The surface this binder covered was a largely hydrophobic stretch of short helices and loops, with charged side chains around its rim. It belongs to a DUF429 domain-containing protein from a Saprospirales bacterium, and the binder was a helical miniprotein of 65 residues. All structures and binding outcomes here are predictions, with no measured affinities behind them.

Target sequence: MECLWGIDFGARRSGKTAVAIAIEGKVHFHQVEKGIDTDAWIENLMEKHPPTVVAIDAPLSLPAGWCGGIGDLFYRQCDEELKAMSPLFLGGLTGRAVKFSRKARVAGIDIIEAYPKGVVAKLLNCEYPEVGEDLSPLMKLLPEGTDLQLTAQPANEHQLDALICLVTAFRFAAEEAMTFGKYGEGLIYL

Starting binder: MNLTPEQLRKARRAIRALWTQDGYEPTPEEFLAADSPLRRALERAIGRPGADAFMRMLRRAYARQ

Structure prediction before any mutation:
């Protein structure tokens, strides 16, 4: 049974983390409550619904120059290509995301870095969608033949961004996702 | 002003240590503030002139986006 996740990854106890989980063609949204440790909450949710692919809106790597190699100290090539914020300015969120990605890969999960702003800018070429808007343009980005039904509409911007990450997860699994950056420094998928 | 490789290693170590602190998840503006925990950690790790140089590099990088 295939299970795909999209994650809008927020500050540890902010209540701003949302997960969109696709199981048997249906999407369910999960939202952490403020004050709850997001990392423990995600681990518990993952035990209940173990994914094969996770697309997460958070940096999963650091710039090559930061790591002592050749490159910019603060920006990865993927960041520059997509005009994304430097991983260094997200503080501990980057550290948590990198740690989470390492754990996921040890568990055999394909985990990739997604970027909802990039999807909107590069694939939809429209204003950023708001909660309550028609999501048909977004859903058309799914691979052909994907029959995916939302069990509810996204309740907030974090669930919407998680859904956009989930679309990237499906595109990645179908080998249709766009890639940005260079191997060895980290890639962003759209 | 350029930082030596040793100063950069010490700065990276200090920042990594700061990032592992539970509850420390500032906004970029809080992270870059003149009297931030980052600034103080850098002063301890590489001295005031090194911290000044590092913070200038960070602020320039932030302004690029």
């Amino acid at each position: 049974m295939e299970c795909l996740w999209g994650i809008d990854f927020g500050a540890r106890r902010s209540g701003k983390t949302a997960v969109a989980i696709a199981i048997e063609g249906k999407v369910h949204f999960h939202q952490v409550e403020k004050g709850i440790d997001t990392d423990a909450w995600i681990e518990n949710l993952m035990e209940k619904h173990p994914p094969t692919v996770v697309a997460i809106d958070a940096p999963l790597s650091l710039p090559a120059g930061w790591c002592g190699g050749i490159g910019d100290l603060f920006y990865r090539q993927c960041d520059e290509e997509l005009k994304a914020m430097s991983p260094l300015f997200l503080g501990g969120l980057t550290g948590r995301a990198v740690k989470f990605s390492r754990k996921a890969r040890v568990a055999g999960i394909d985990i990739i870095e997604a970027y909802p702003k990039g999807v909107v800018a590069k694939l939809l070429n429209c204003e950023y969608p708001e909660v309550g808007e028609d999501l048909s343009p977004l859903m058309k980005l799914l691979p052909e033949g994907t029959d995916l039904q939302l069990t509810a509409q996204p309740a907030n911007e974090h669930q919407l961004d998680a859904l956009i990450c989930l679309v990237t997860a499906f595109r990645f699994a179908a080998e249709e996702a766009m890639t940005f950056g260079k191997y060895g420094e980290g890639l962003i998928y759209l | 002003m350029n930082l030596t490789p040793e100063q950069l290693r010490k700065a990276r170590r200090a920042i990594r240590a700061l990032w592992t602190q539970d509850g420390y998840e500032p906004t970029p503006e809080e992270f870059l503030a003149a009297d931030s925990p980052l600034r103080r950690a850098l002063e301890r790790a590489i001295g005031r002139p090194g911290a000044d140089a590092f913070m200038r590099m960070l602020r320039r990088a932030y302004a690029r986006q």

Each mutant was made from the template, meaning the best design up to that point, and compared with it.

The first mutant carried Arg12→Lys in the binder's first helix, where the arginine lay against target Trp66 and hydrogen-bonded to its backbone. Computed binding went up, and this became the template. Lysine kept both interactions, while binder Glu25 picked up a contact with target Arg96. Lysine also offers a long chain ending in a hydrogen-bond donor, so it probably did the same job, though the contacts did not clearly explain the gain.

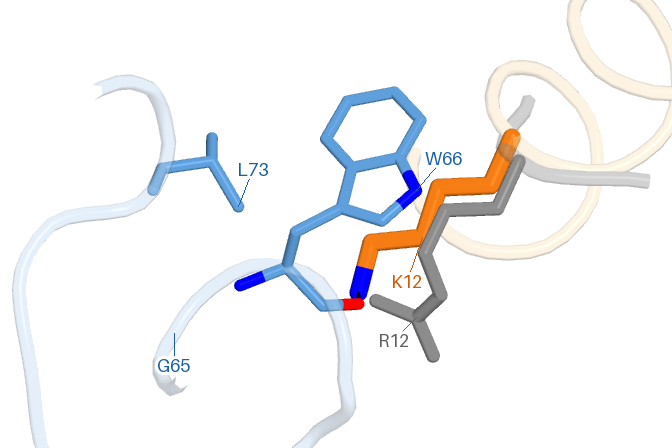
Arg12→Lys beside target Gly65, Trp66 and Leu73, with the old side chain gray, the new one orange and target residues blue. Only one of the repeated predictions is pictured each time, with dashes for its possible hydrogen bonds; the text goes by what most predictions agree on, which may be fewer bonds.

Next came Phe31→Lys with Arg64→Glu. Phe31, in the second helix, touched target Phe89, while Arg64, in the fourth, formed salt bridges with target Asp72 and Glu80 and rested on Tyr75. Computed binding fell sharply. No reliable bound arrangement emerged, so there were no new contacts to inspect. Putting an acid beside acidic target residues was a plausible cause, but the pair could not be separated here.

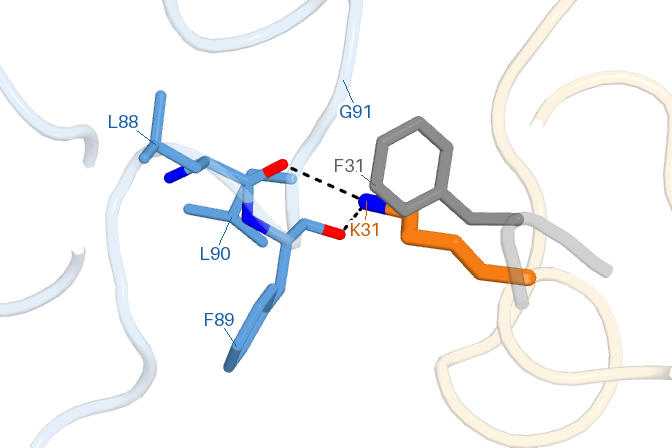
Phe31→Lys with target Leu88, Phe89, Leu90 and Gly91.

Arg64→Glu was then tried alone, changing only the arginine that reached target Asp72, Glu80 and Tyr75. Computed binding went down, though less than with the pair. The glutamate made no lasting contact, and binder Glu25 and Ala61 lost target Arg96 and Phe89, respectively. This acidic spot seemed to want a positive partner, and the milder loss suggested that Lys31 had added to the earlier damage.

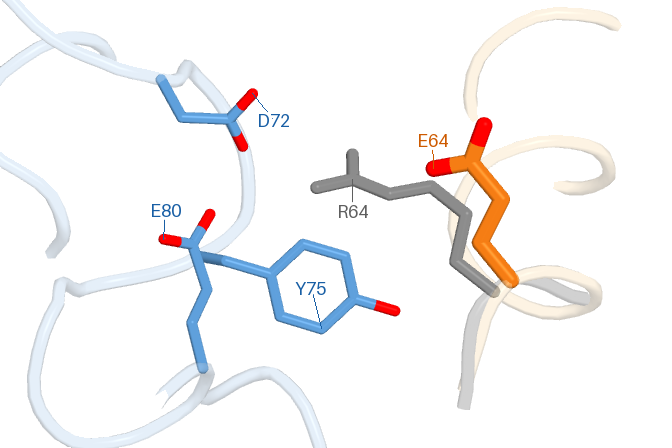
Arg64→Glu with target Asp72, Tyr75 and Glu80.

Another mutant combined Met57→Phe, at a residue touching target Phe74, with Arg64→Ala at the salt-bridging position. The result was a drop in computed binding. Phe57 reached both Leu73 and Phe74 of the target, but Ala64 held nothing, and binder Asp22, Phe54 and Ala61 each lost a contact. Losing the arginine's salt bridges again was the likely cost, although Phe57 was never judged alone.

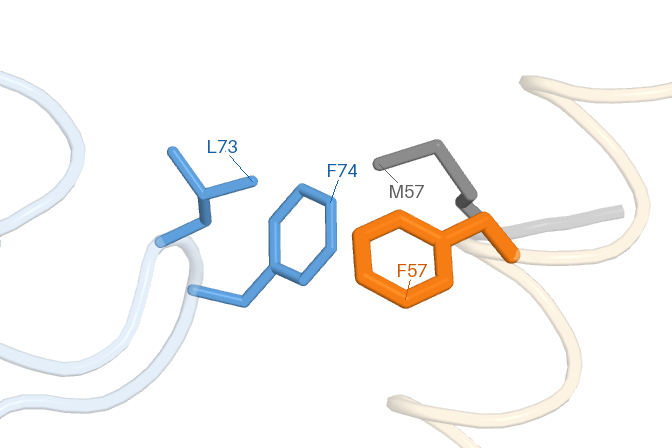
Met57→Phe with target Leu73 and Phe74.

Phe31→Glu and Tyr62→Trp together replaced aromatic residues that both touched target Phe89. Computed binding rose, and both mutations entered the template. Glu31 had no stable contact, whereas Trp62 covered target Met85 as well as Phe89. Elsewhere, binder Trp19 gained contacts with target Thr94 and Gly95, and binder Tyr24 formed a backbone hydrogen bond with target Gly92. The broader ring may have suited this hydrophobic patch, but neither mutation could take sole credit. A ring at position 31 was evidently dispensable in this combination.

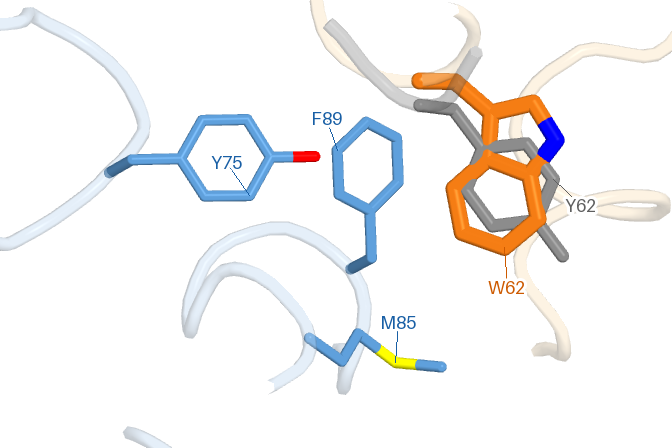
Tyr62→Trp with target Tyr75, Met85 and Phe89.

Ile15→Leu altered a first-helix residue that sat against target Trp66. Computed binding declined. Leucine still touched the tryptophan, so the contacts alone gave no explanation. The two side chains are equal in size but branch at different carbons, and isoleucine's shape may have fitted the ring more closely.

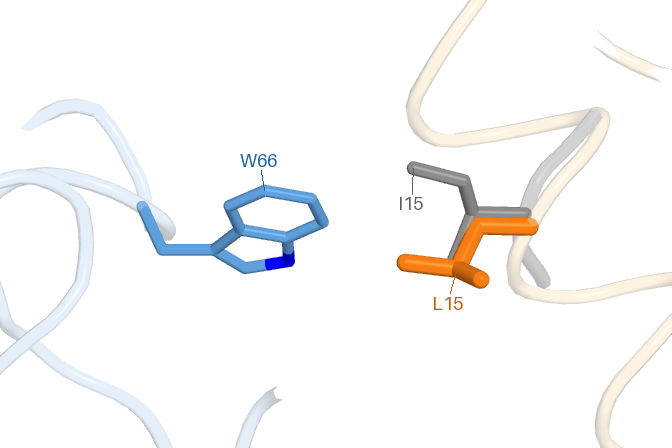
Ile15→Leu with target Trp66.

In the loop after the first helix, Asp22→Gly was paired with Pro26→His. Asp22 formed salt bridges with the target's Arg12 and Arg13, and Pro26 only grazed target Phe89 and Gly91. Computed binding dropped steeply. His26 settled against Gly91, but Gly22 merely brushed target Arg12, and binder Trp19 and Met57 lost target Gly95 and Leu73, respectively. The missing charge probably mattered, and adding a glycine while removing a proline could also have loosened the loop.

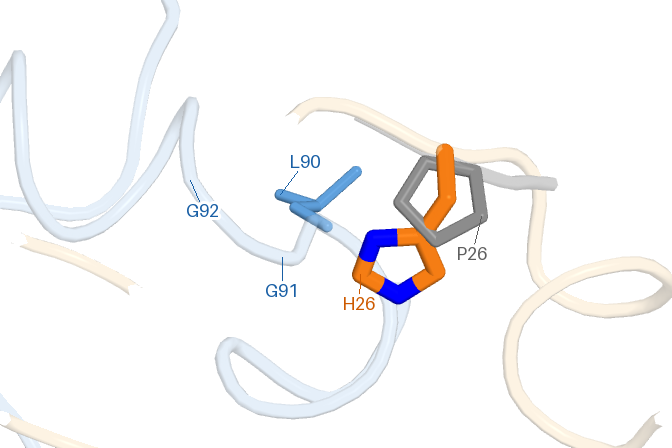
Pro26→His with target Leu90, Gly91 and Gly92.

Tyr24→Leu changed the loop residue whose backbone hydrogen-bonded to that of target Gly92. Down went computed binding. Leu24 was left with only a faint contact to Gly92. Leucine has the same backbone groups, so the effect was presumably indirect, with the tyrosine ring helping to hold the loop in position.

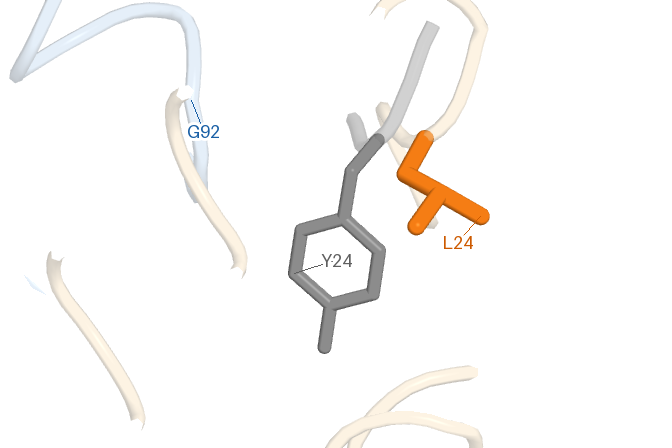
Tyr24→Leu with target Gly92.

Lys12→Glu and Ile15→Val involved neighbors on target Trp66, with the lysine also bonded to its backbone. A large loss of computed binding followed. Both new residues still touched Trp66, but the hydrogen bond disappeared, as expected when a donor gives way to a carboxylate. Binder Arg16 ended up near the like-charged target Arg102, Tyr24 lost its bond to target Gly92, and Glu25 lost its salt bridge to target Arg96. The binder seemed to have shifted, and either mutation could have contributed.

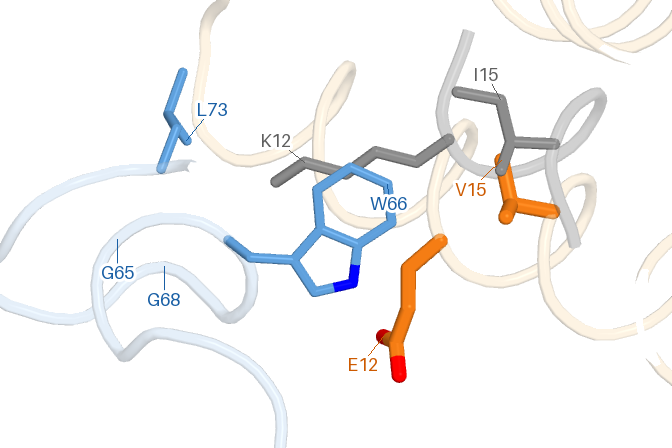
Lys12→Glu and Ile15→Val with target Gly65, Trp66, Gly68 and Leu73.

Ile15→Ala, on its own, shortened the side chain lying on target Trp66 to a methyl group. Computed binding went far down. Alanine no longer held the tryptophan, and binder Trp19, a helical turn away, lost target Leu62, Thr94 and Gly95. Together with the leucine mutant, this suggested that both size and shape counted at position 15, partly to keep Trp19 seated.

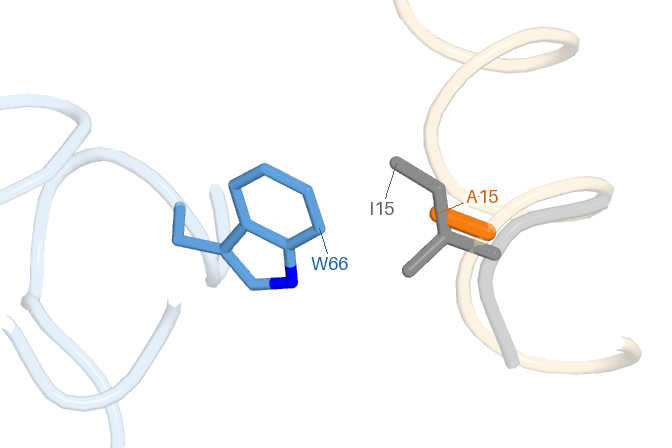
Ile15→Ala with target Trp66.

Met1→Ala came with Ala61→Val. Met1 had no regular target partner, while Ala61 nestled against target Phe74 and Phe89 and hydrogen-bonded through its backbone to Tyr75. This mutant showed much lower computed binding. Ala1 stayed out of contact, and Val61 kept the old interactions and also pressed on Tyr75, but binder Arg64 lost its salt bridge to target Asp72. Crowding by valine was the likelier explanation, though it was not isolated.

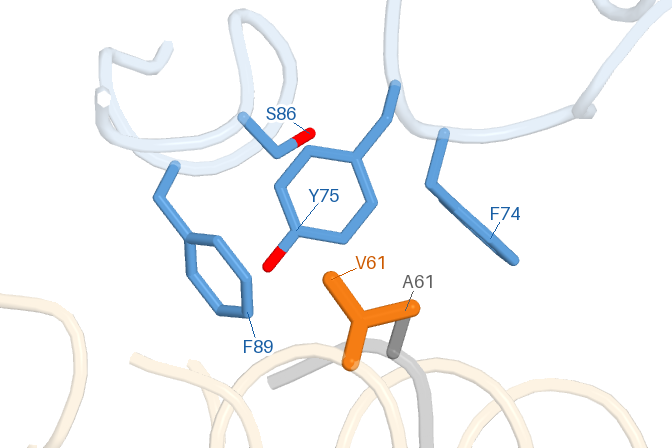
Ala61→Val with target Phe74, Tyr75, Ser86 and Phe89.

Trp19→Tyr swapped the first-helix ring that lay among target Leu62, Leu88, Gly91, Gly92, Thr94 and Gly95. Computed binding sank by a wide margin. Tyrosine kept Gly91 and Gly92 and hydrogen-bonded to the Leu88 backbone, but gave up the remaining packing. Glycines leave room for a broad, flat ring to approach the backbone, and the new hydrogen bond apparently could not make up for filling less of that space.

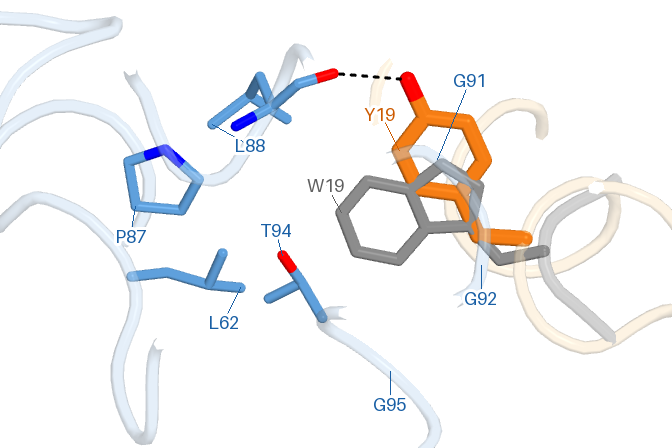
Trp19→Tyr with target Leu62, Leu88, Gly91, Gly92, Thr94 and Gly95.

Leu58→Phe changed a fourth-helix residue in contact with target Phe74 and Phe89. Computed binding increased, making this the new template. Phe58 kept the same partners, while binder Pro28 and Ala61 lost touch with Phe89. A larger, aromatic side chain probably filled the space between the target's rings better, even though the interface gained no new partners.

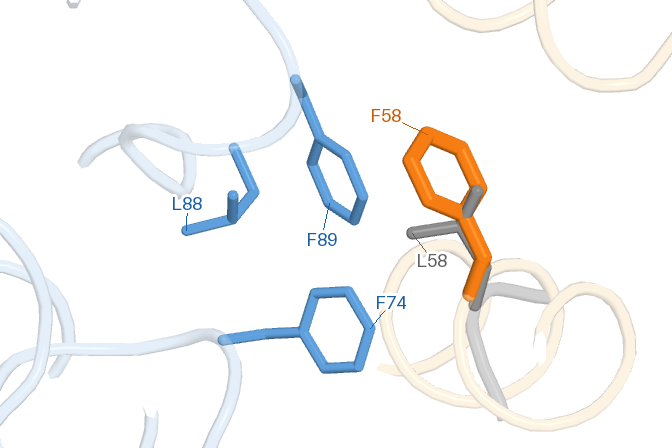
Leu58→Phe with target Phe74, Leu88 and Phe89.

The next pair was Asp22→Pro and Met57→Ala. The aspartate bridged to target Arg12 and Arg13, and the methionine lay across target Leu73 and Phe74. Computed binding was greatly reduced. Pro22 made no persistent contact, Ala57 kept only Phe74, and binder Glu25 lost target Gly92 and Leu93, although binder Met1 and Pro28 gained contacts. Both mutants lacking Asp22 had now fared badly, which pointed to its salt bridges, but each also carried another mutation.

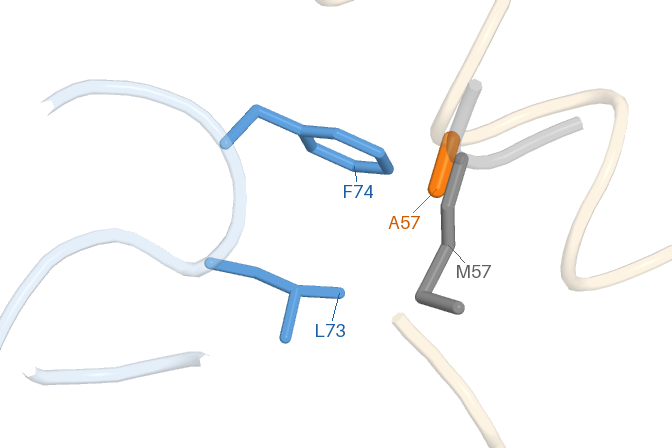
Met57→Ala with target Leu73 and Phe74.

Ala33→Thr altered a binder loop residue with no consistent target contact. Computed binding decreased. Threonine also stayed clear of the target, and binder Pro28 regained target Phe89. The contacts did not account for the loss, which may have come from within the binder.

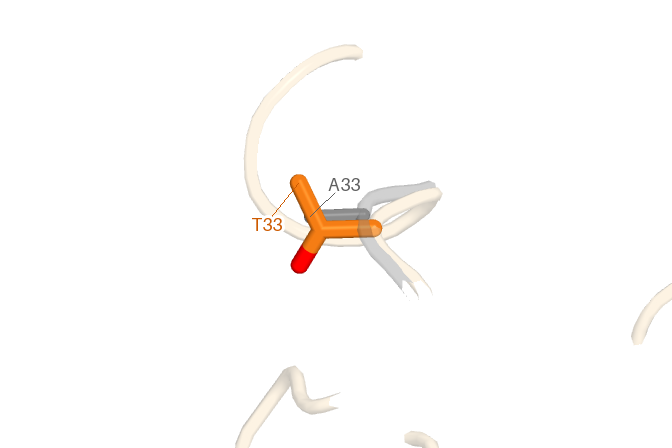
Ala33→Thr, with no target residue close enough to draw.

Arg13→Ala removed a charge from the binder's first helix at a position with no lasting hold on the target. Computed binding stayed about level, and the template was kept. Ala13 likewise made no contact, and binder Pro28 again touched target Phe89. Alanine suits helices, and this arginine seemed to contribute little to the interface.

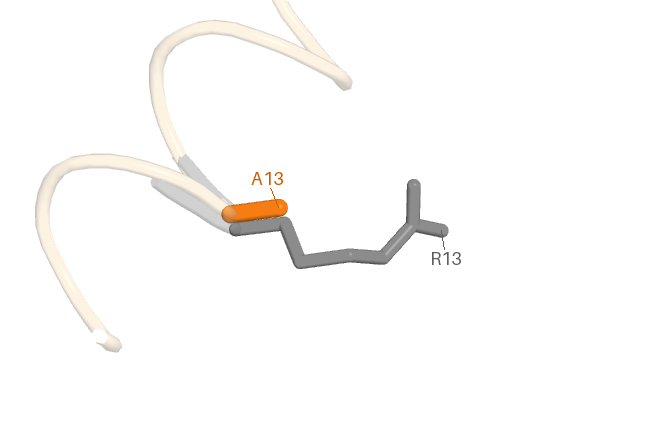
Binder Arg13→Ala, with no target residue near enough to show.

Leu32→Pro changed a second-helix residue that had touched target Phe89 in the starting design but no longer did so reliably. There was a heavy fall in computed binding. Proline made no contact either, yet binder Trp19, Tyr24 and Glu25 lost their interactions with target Gly95, Gly92 and Leu93, respectively. Proline lacks the backbone NH that helices rely on, so it may have distorted this helix and the preceding loop.

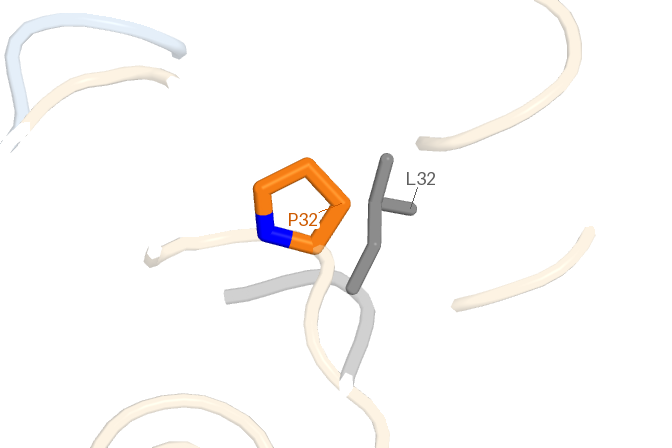
Leu32→Pro, with no target residue within drawing range.

The best design overall was the template carrying Arg12→Lys, Phe31→Glu, Tyr62→Trp and Leu58→Phe. Its computed binding was far above that of the starting design, and its interface was predicted with confidence.

Final binder: MNLTPEQLRKAKRAIRALWTQDGYEPTPEEELAADSPLRRALERAIGRPGADAFMRMFRRAWARQ

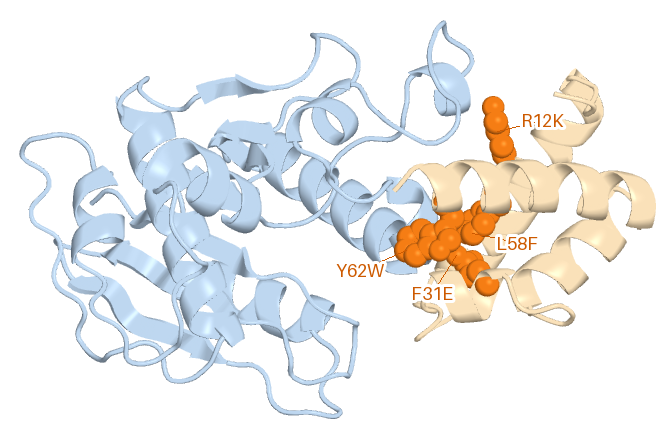
The final complex, with the target pale blue, the binder pale orange and side chains that differ from the start as orange spheres.

For this target, the predictions favored a closely fitted hydrophobic center. Binder position 19 wanted tryptophan over the patch around target Gly91 and Gly92, and position 15 wanted isoleucine on target Trp66, with lysine at 12 bonding to the Trp66 backbone. Across target Phe74, Met85 and Phe89, the preferred set was phenylalanine at 58, tryptophan at 62 (tested only with Glu31) and, probably, a small alanine at 61.

At the rim, the predictions favored complementary charges: arginine at binder position 64 for target Asp72 and Glu80 and, less certainly, aspartate at 22 for target Arg12 and Arg13. Tyrosine at 24 went with a backbone hydrogen bond to target Gly92. The changes to avoid were smaller side chains at 15 or 19, an acid at 64 and probably at 12, and, even without direct target contact, proline at 32 or threonine at 33.